The target was a nucleotidyltransferase domain protein from Carboxydothermus.

Target sequence: MVPYSEKDIIEQREWLKKRQKRQEEEQKILREEALSKAQEIAEFIREKYGVKDVYLFGSLADENAFFTPISDIDIFIAGKIEGSFFKLVAECVDLAVPFQVHIVLEEDAPASLVEKVYREGKKL

Starting minibinder sequence: SRAEAPWTFNLAAQWVMRRRPDLRQYVADNAGDLFRRVMALGLESELDIRRFLIEAAREGIRRAQ

Co-folded model of the target and the binder:
Amino acid sequence: MVPYSEKDIIEQREWLKKRQKRQEEEQKILREEALSKAQEIAEFIREKYGVKDVYLFGSLADENAFFTPISDIDIFIAGKIEGSFFKLVAECVDLAVPFQVHIVLEEDAPASLVEKVYREGKKL
Amino acid sequence: SRAEAPWTFNLAAQWVMRRRPDLRQYVADNAGDLFRRVMALGLESELDIRRFLIEAAREGIRRAQ
């Protein structure tokens, strides 16, 4: 068995730094793609369902949170919609691919979530 | 609880729509009937509602063929 040298330790640290940098870059790209998709979904909802304001919440709205491939795009719809909510949801699920989406309508949401979205959410 | 039933149903229905593209349109088109049936059966947990939705949608699609 060959013991670790100072050179071996330095090379391992550099390899780990390079891997971490690449992972950070991949996360940034993923987040940017998800944000673009969230904007497309918000525009669709406003145009088809007569809604004025749509908000982003959850991990995608929090720059300090990790956004992963299994994370949801969390969308909050202010006020009431014209038409069927679950048909809206089905259409948004299709638009969101490959991302997952969760749609919240203000009238159906717990009051604590509504307050948090208006305080901390990002208008789309 | 009974006051939270619409919220819990919404969570379960959206979960099914995301995970089961084959059932998505049926759940969207029949959500009112499915909710009434969830309430009639007394289902309160999101997991029980998910299972019900999957089975009901599969049966509904099968009968329409």

All structures and outcomes described here were computed predictions, not measurements.

The first variant was N10K/D29T. In the binder's first helix, N10 lay against target F86 and hydrogen-bonded to target D108, while D29, in the second helix, grazed target K87. The prediction placed N10K/D29T below the starting design, which remained the current lead. K10 formed a salt bridge with target D108 and touched target F85 and F86, whereas T29 made no lasting contact. The cost of confining a long lysine, or of losing an acid near the target's K87, may have outweighed the new bridge.

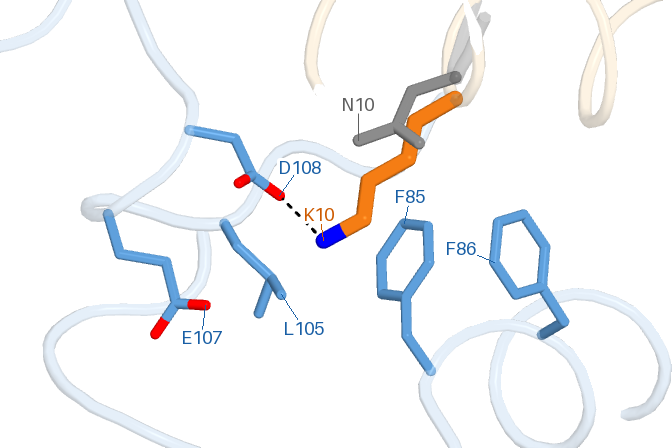
The N10K edit, with the old side chain in gray, the new one in orange, and target residues including F85, F86 and D108 in blue. In every panel, a dashed line is a polar contact in that particular model; the text counts only contacts that most of the models share.

Q14W replaced a first-helix glutamine that rested on target V89 and I103 and hydrogen-bonded to the backbone of the latter. This variant was predicted to be a far worse binder than the current lead. It could not be placed reliably on the target, so its contacts were unknown. A slender amide suits the exposed edge of a strand, and a bulky indole probably could not reproduce that fit.

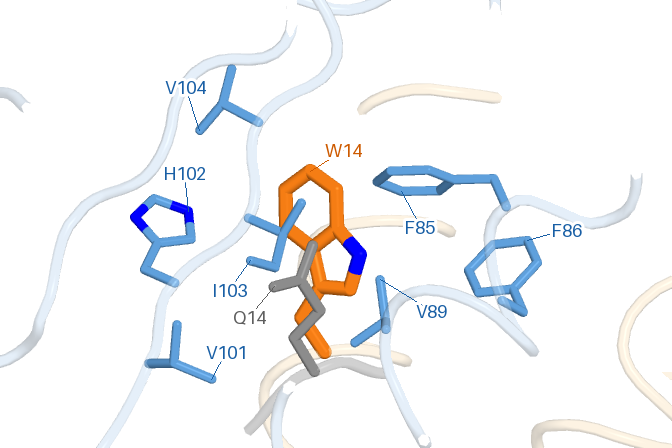
Q14W among target residues F86, V89, H102 and I103.

D29Y put an aromatic ring in place of the binder aspartate at the fringe of target K87. Its predicted effect was weaker binding. Y29 did settle against that lysine, but the added packing may have been worth less than the loose attraction between opposite charges that it replaced.

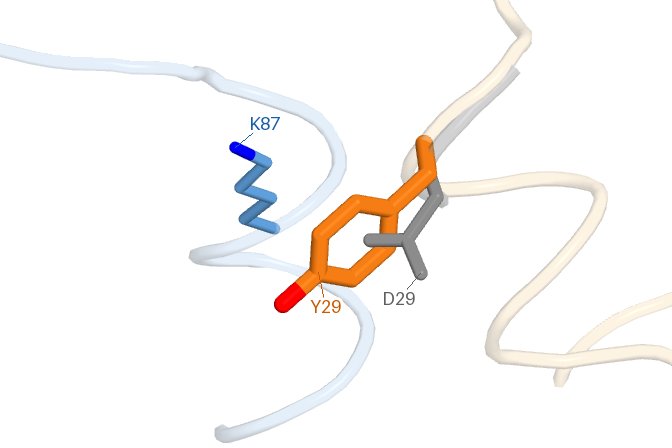
D29Y beside target K87.

R36E/E44V altered a second-helix residue and a loop residue of the binder, neither in sustained contact with the target. In the model, the pair looked like an improvement, and it became the current lead. The new side chains also stayed clear of the target, so the contacts explained neither the gain nor which edit supplied it.

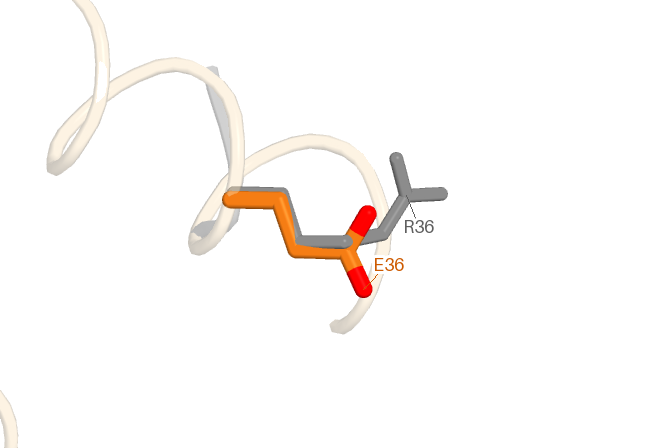
R36E, with no target residue near enough to be drawn.

M17W/R18K changed neighbours in the binder's first helix. M17 lay across target F86, V89 and A90, while R18 touched target Q100 and hydrogen-bonded to the backbone of target V101. The computation put M17W/R18K far below the current lead, and no dependable bound arrangement emerged. Tryptophan may have been too rigid for the space that methionine filled, or lysine may have lacked the reach and bonding geometry of arginine.

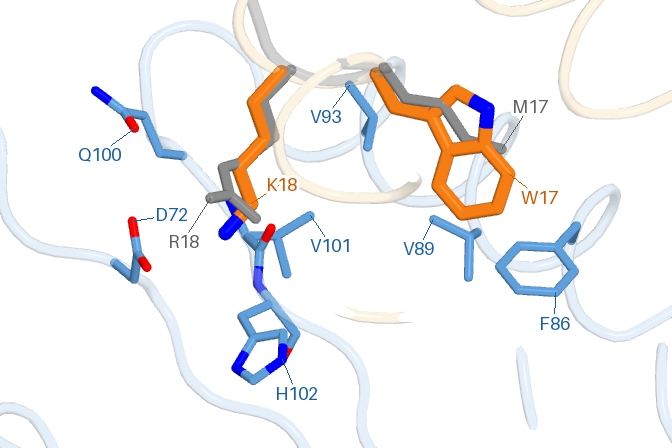
M17W/R18K laid onto the earlier design's pose, with target F86, V89, Q100 and V101.

M17L/R24F exchanged the same methionine along with the binder's R24, a second-helix residue that leaned on target A90 and V93. The variant was expected to bind far less well than the current lead. Its position on the target was uncertain. Both edits traded a flexible, extended chain for a branched or ring-shaped one, and R24F also removed a positive charge near target D94, so either could have been responsible.

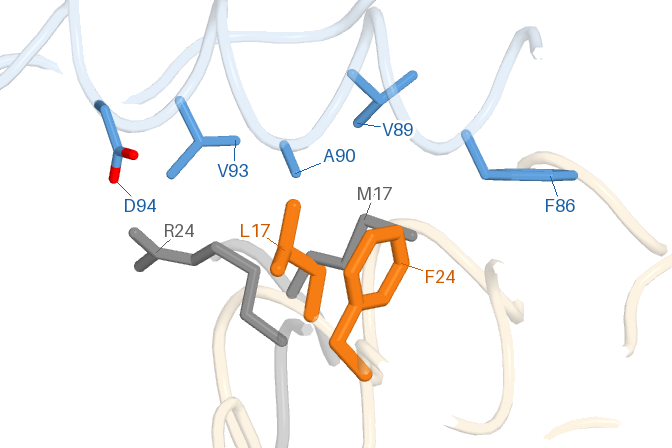
M17L/R24F with target F86, V89, A90, V93 and D94.

N10Y/A31V enlarged two binder residues, one in each of the first two helices, that both touched target F86 in the current lead. The predicted effect was much weaker binding. The model found no convincing way to seat this variant. Crowding around the target's phenylalanine was a plausible cause, though it could not be assigned to one edit.

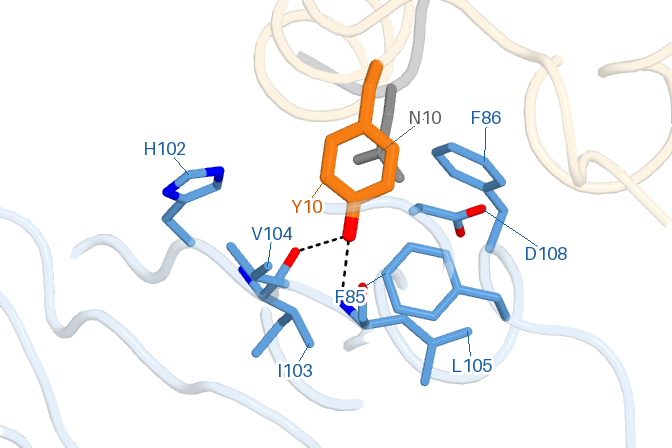
N10Y near target F85, F86, I103 and D108.

N10S shortened the binder asparagine that lay against target F86. This edit looked like a step forward in the prediction, and it joined R36E/E44V in the current lead. S10 kept the same contact and added none, leaving the reason open. A small polar side chain may simply have fitted more easily, which would agree with the poorer showing of the variants carrying lysine or tyrosine here.

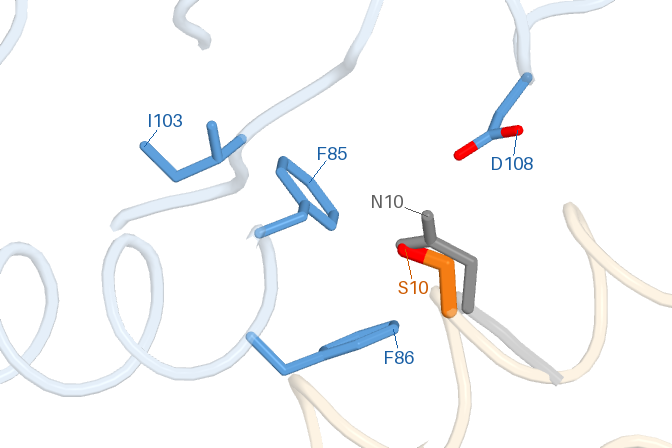
N10S with target F85, F86, I103 and D108.

In L11I/A28F, the edited binder residues were a first-helix leucine resting on target H102 and a second-helix alanine against target K87. Modelling placed the variant far below the current lead. F28 reached both F86 and K87 of the target, but I11 scarcely met target H102. Binder S10 also lost target F86, and binder M17 and R24 lost target A90. The new ring may have propped the helices apart, while isoleucine, which branches close to the backbone, may have been the wrong shape to follow the histidine.

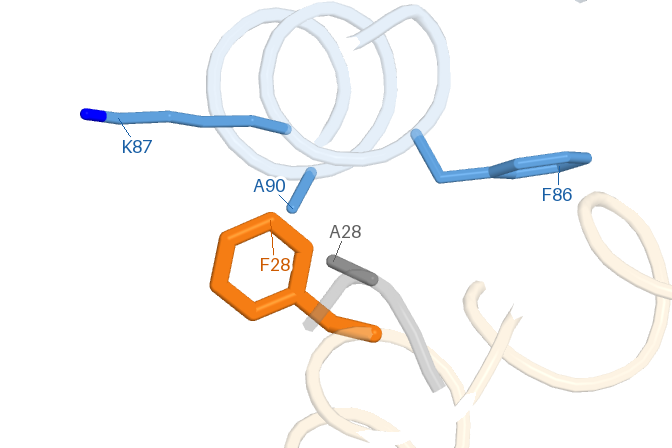
A28F beside target F86, K87 and A90.

F9M/Q14M placed two methionines in the binder's first helix, where F9 had met target F86 and Q14 had touched target V89 and bonded to the backbone of target I103. The variant was predicted to be a much poorer binder than the current lead. M9 only brushed target F86. M14 lay against target V89, H102 and I103 without the hydrogen bond, and binder R18 gained a salt bridge to target D72. These additions apparently could not make up for the lost aromatic packing, the lost backbone bond, or both.

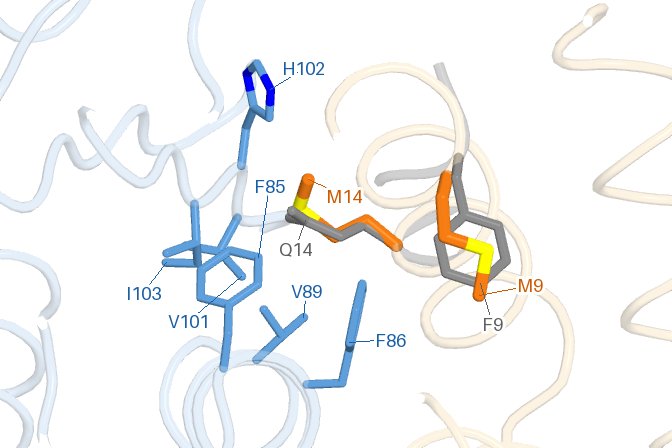
F9M/Q14M with target F86, V89, H102 and I103.

P6Y/G32D replaced a first-helix proline that skimmed target D108 and a second-helix glycine with no regular target partner. The expected effect was stronger binding, and both edits were carried into the current lead. Y6 packed against target F86 and D108, while D32 stayed out of the interface. The tyrosine's broad ring offered the more visible explanation, but replacing glycine can also steady a helix, and neither edit was tested alone.

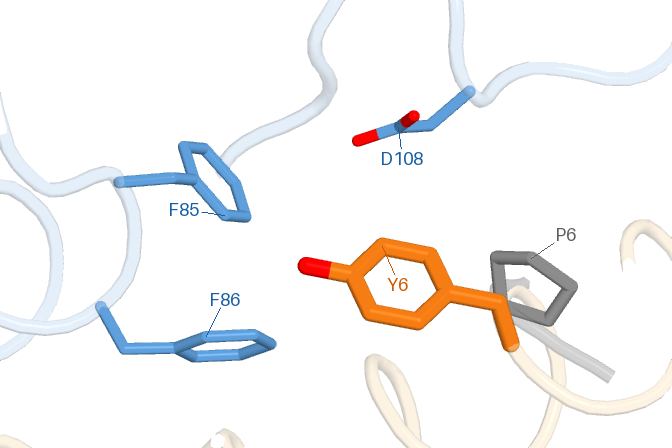
P6Y near target F85, F86 and D108.

W7F/A31Y edited the binder's first-helix tryptophan, which spread over target V104, D108, A109, P110 and L113, and its alanine against target F86. As modelled, it looked like a large step backward. F7 no longer reached target D108 or A109. Y31 still met target F86, but binder F9 and S10 lost that residue, and binder A28 lost target K87. A smaller ring probably covered its patch less fully, while the tyrosine may have displaced its neighbours.

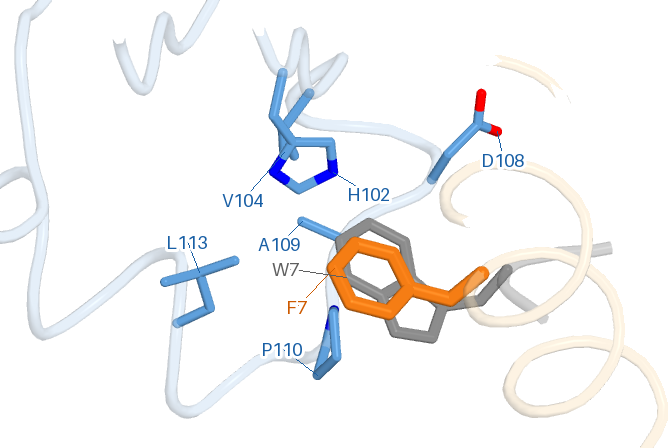
W7F with target V104, D108, A109, P110 and L113.

A13P/A31S replaced two binder alanines that approached target F86 from the first and second helices. The prediction ranked this variant far beneath the current lead. Both new residues still touched that phenylalanine, but binder R18 moved its hydrogen bond from the backbone of target V101 to target Q100, and binder R24 left target V93. Proline lacks the backbone NH that a helix uses for hydrogen bonding, so distortion of the first helix was plausible, although the polar serine could also have contributed.

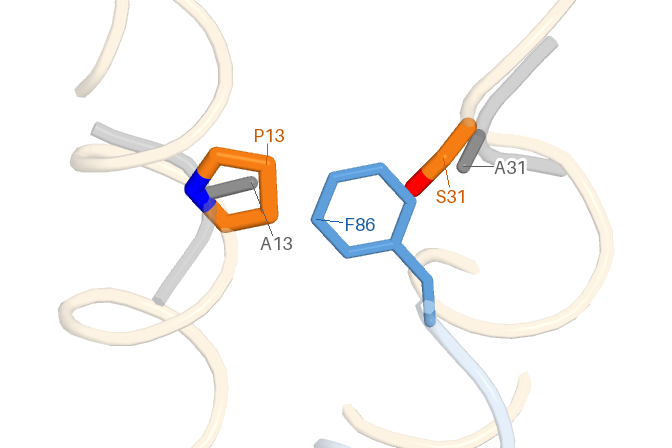
A13P/A31S around target F86.

W7Y/R24Y substituted tyrosines for the binder tryptophan on the patch around target P110 and for the arginine that lay along target A90 and V93 and formed a salt bridge with target D94. The variant was computed to be a far worse binder than the current lead. Y7 kept target V104, P110 and L113 but missed D108 and A109, while Y24 touched target A90 and hydrogen-bonded to D94. Binder Y6, S10 and M17 all lost target F86. Reduced coverage and the missing charge pair may both have mattered.

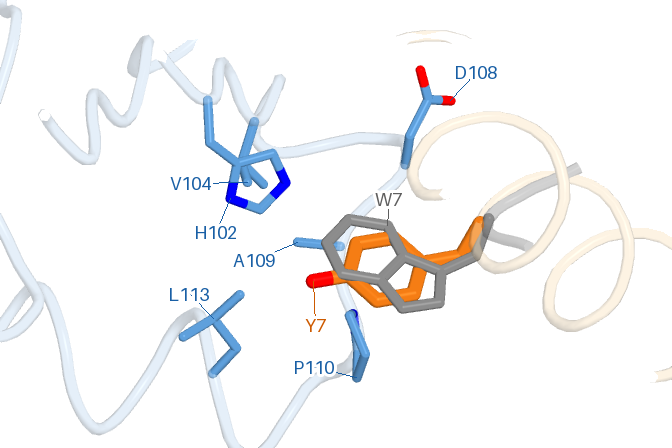
W7Y among target V104, D108, A109, P110 and L113.

R24Y alone removed the binder arginine from target A90, V93 and D94 while leaving the tryptophan in place. Its predicted effect was weaker binding than that of the current lead. Y24 again touched target A90 and offered target D94 a hydrogen bond in place of a salt bridge. Binder S10 and M17 lost target F86, and binder R18 left target V93 while gaining a bridge to target D72. A neutral hydroxyl seemed an incomplete substitute for the charge, and the smaller decline suggested that W7Y had added a penalty of its own.

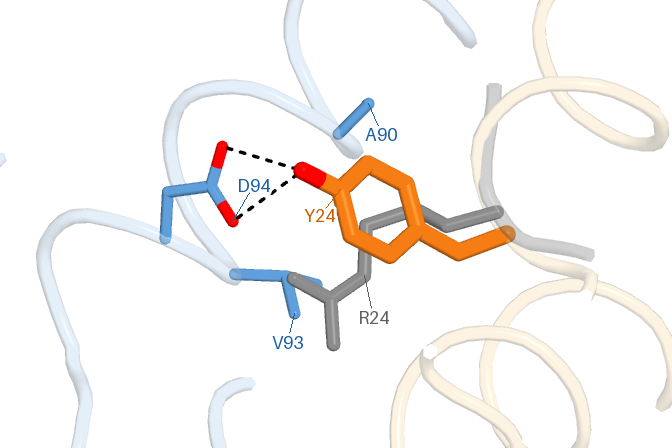
R24Y beside target A90, V93 and D94.

W7D put a short acid where the binder's indole had covered target V104, D108, A109, P110 and L113. In the computed comparison, it looked like a major setback. D7 held no stable contact, and binder R18 lost its bond to the backbone of target V101. Aspartate offered little to this mostly nonpolar patch and may have been repelled by the target's D108.

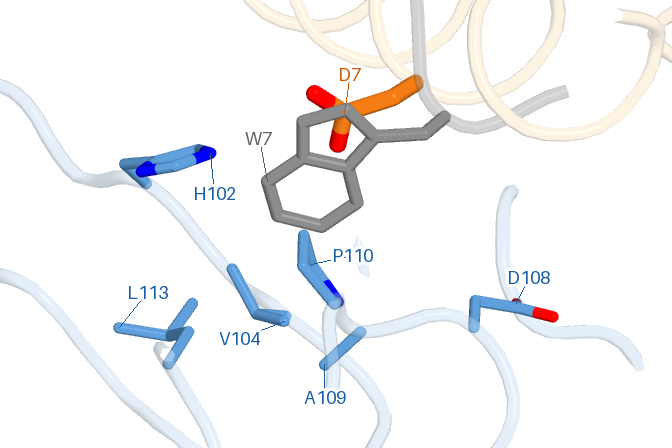
W7D with target V104, D108, A109, P110 and L113.

D29E lengthened the binder acid that made glancing contact with target K87. The prediction placed it about level with the current lead, and it was not adopted. E29 had no persistent target partner. Set beside the threonine and tyrosine variants, this suggested that negative charge mattered more here than direct contact.

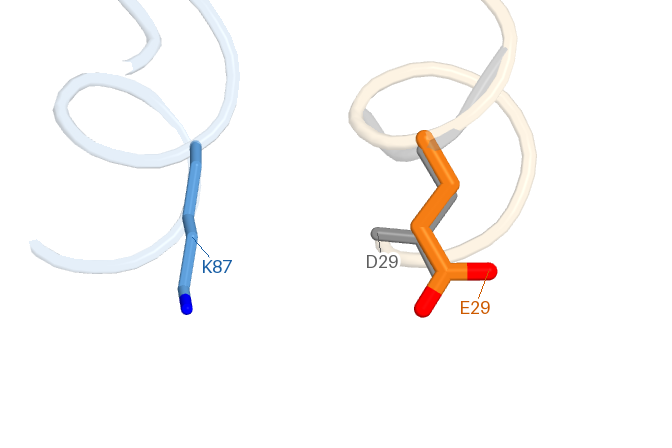
D29E near target K87.

F9W/A13I enlarged two first-helix binder residues that both lay against target F86. The variant was predicted to bind less well than the current lead. W9 and I13 each retained that partner, so the contacts gave no clear explanation. The extra bulk may have made the fit around the ring less comfortable.

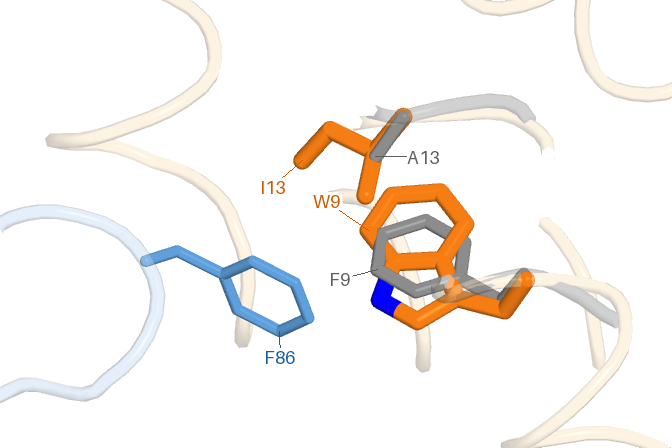
F9W/A13I around target F86.

The best design overall carried P6Y/N10S/G32D/R36E/E44V. It was predicted to bind far better than the starting design, and its interface was modelled with confidence.

Final minibinder sequence: SRAEAYWTFSLAAQWVMRRRPDLRQYVADNADDLFERVMALGLVSELDIRRFLIEAAREGIRRAQ

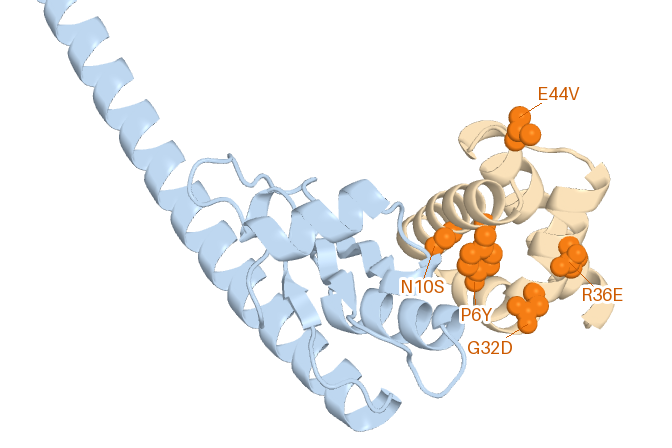
The whole final complex, with the target in pale blue, the binder in pale orange, and the side chains that differ from the start as orange spheres.

The predictions favored a binder that surrounded target F86 closely, using aromatic rings at binder positions 6 and 9, small side chains at 10, 13 and 31, and a flexible methionine at 17 that also reached target V89 and A90. Serine at 10 was the only gain traced to a single edit. On the target patch formed by V104, D108, A109, P110 and L113, they favored the full breadth of a tryptophan at binder position 7.

Along the target's strand, the preferred binder kept L11 against target H102, with Q14 and R18 hydrogen-bonding to the backbone of target I103 and V101, respectively. Along the target's helix, it kept R24 paired with target D94, and a small A28 and an acidic residue at 29 near target K87.

The changes to avoid, several of them judged only in pairs, were added bulk at binder positions 9, 10, 13, 17, 28 and 31, proline in the middle of the first helix, a smaller or charged residue at 7, and loss of the backbone bonds or the salt bridge to target D94. In these predictions, a new contact was generally a poor trade when it came at the expense of established ones.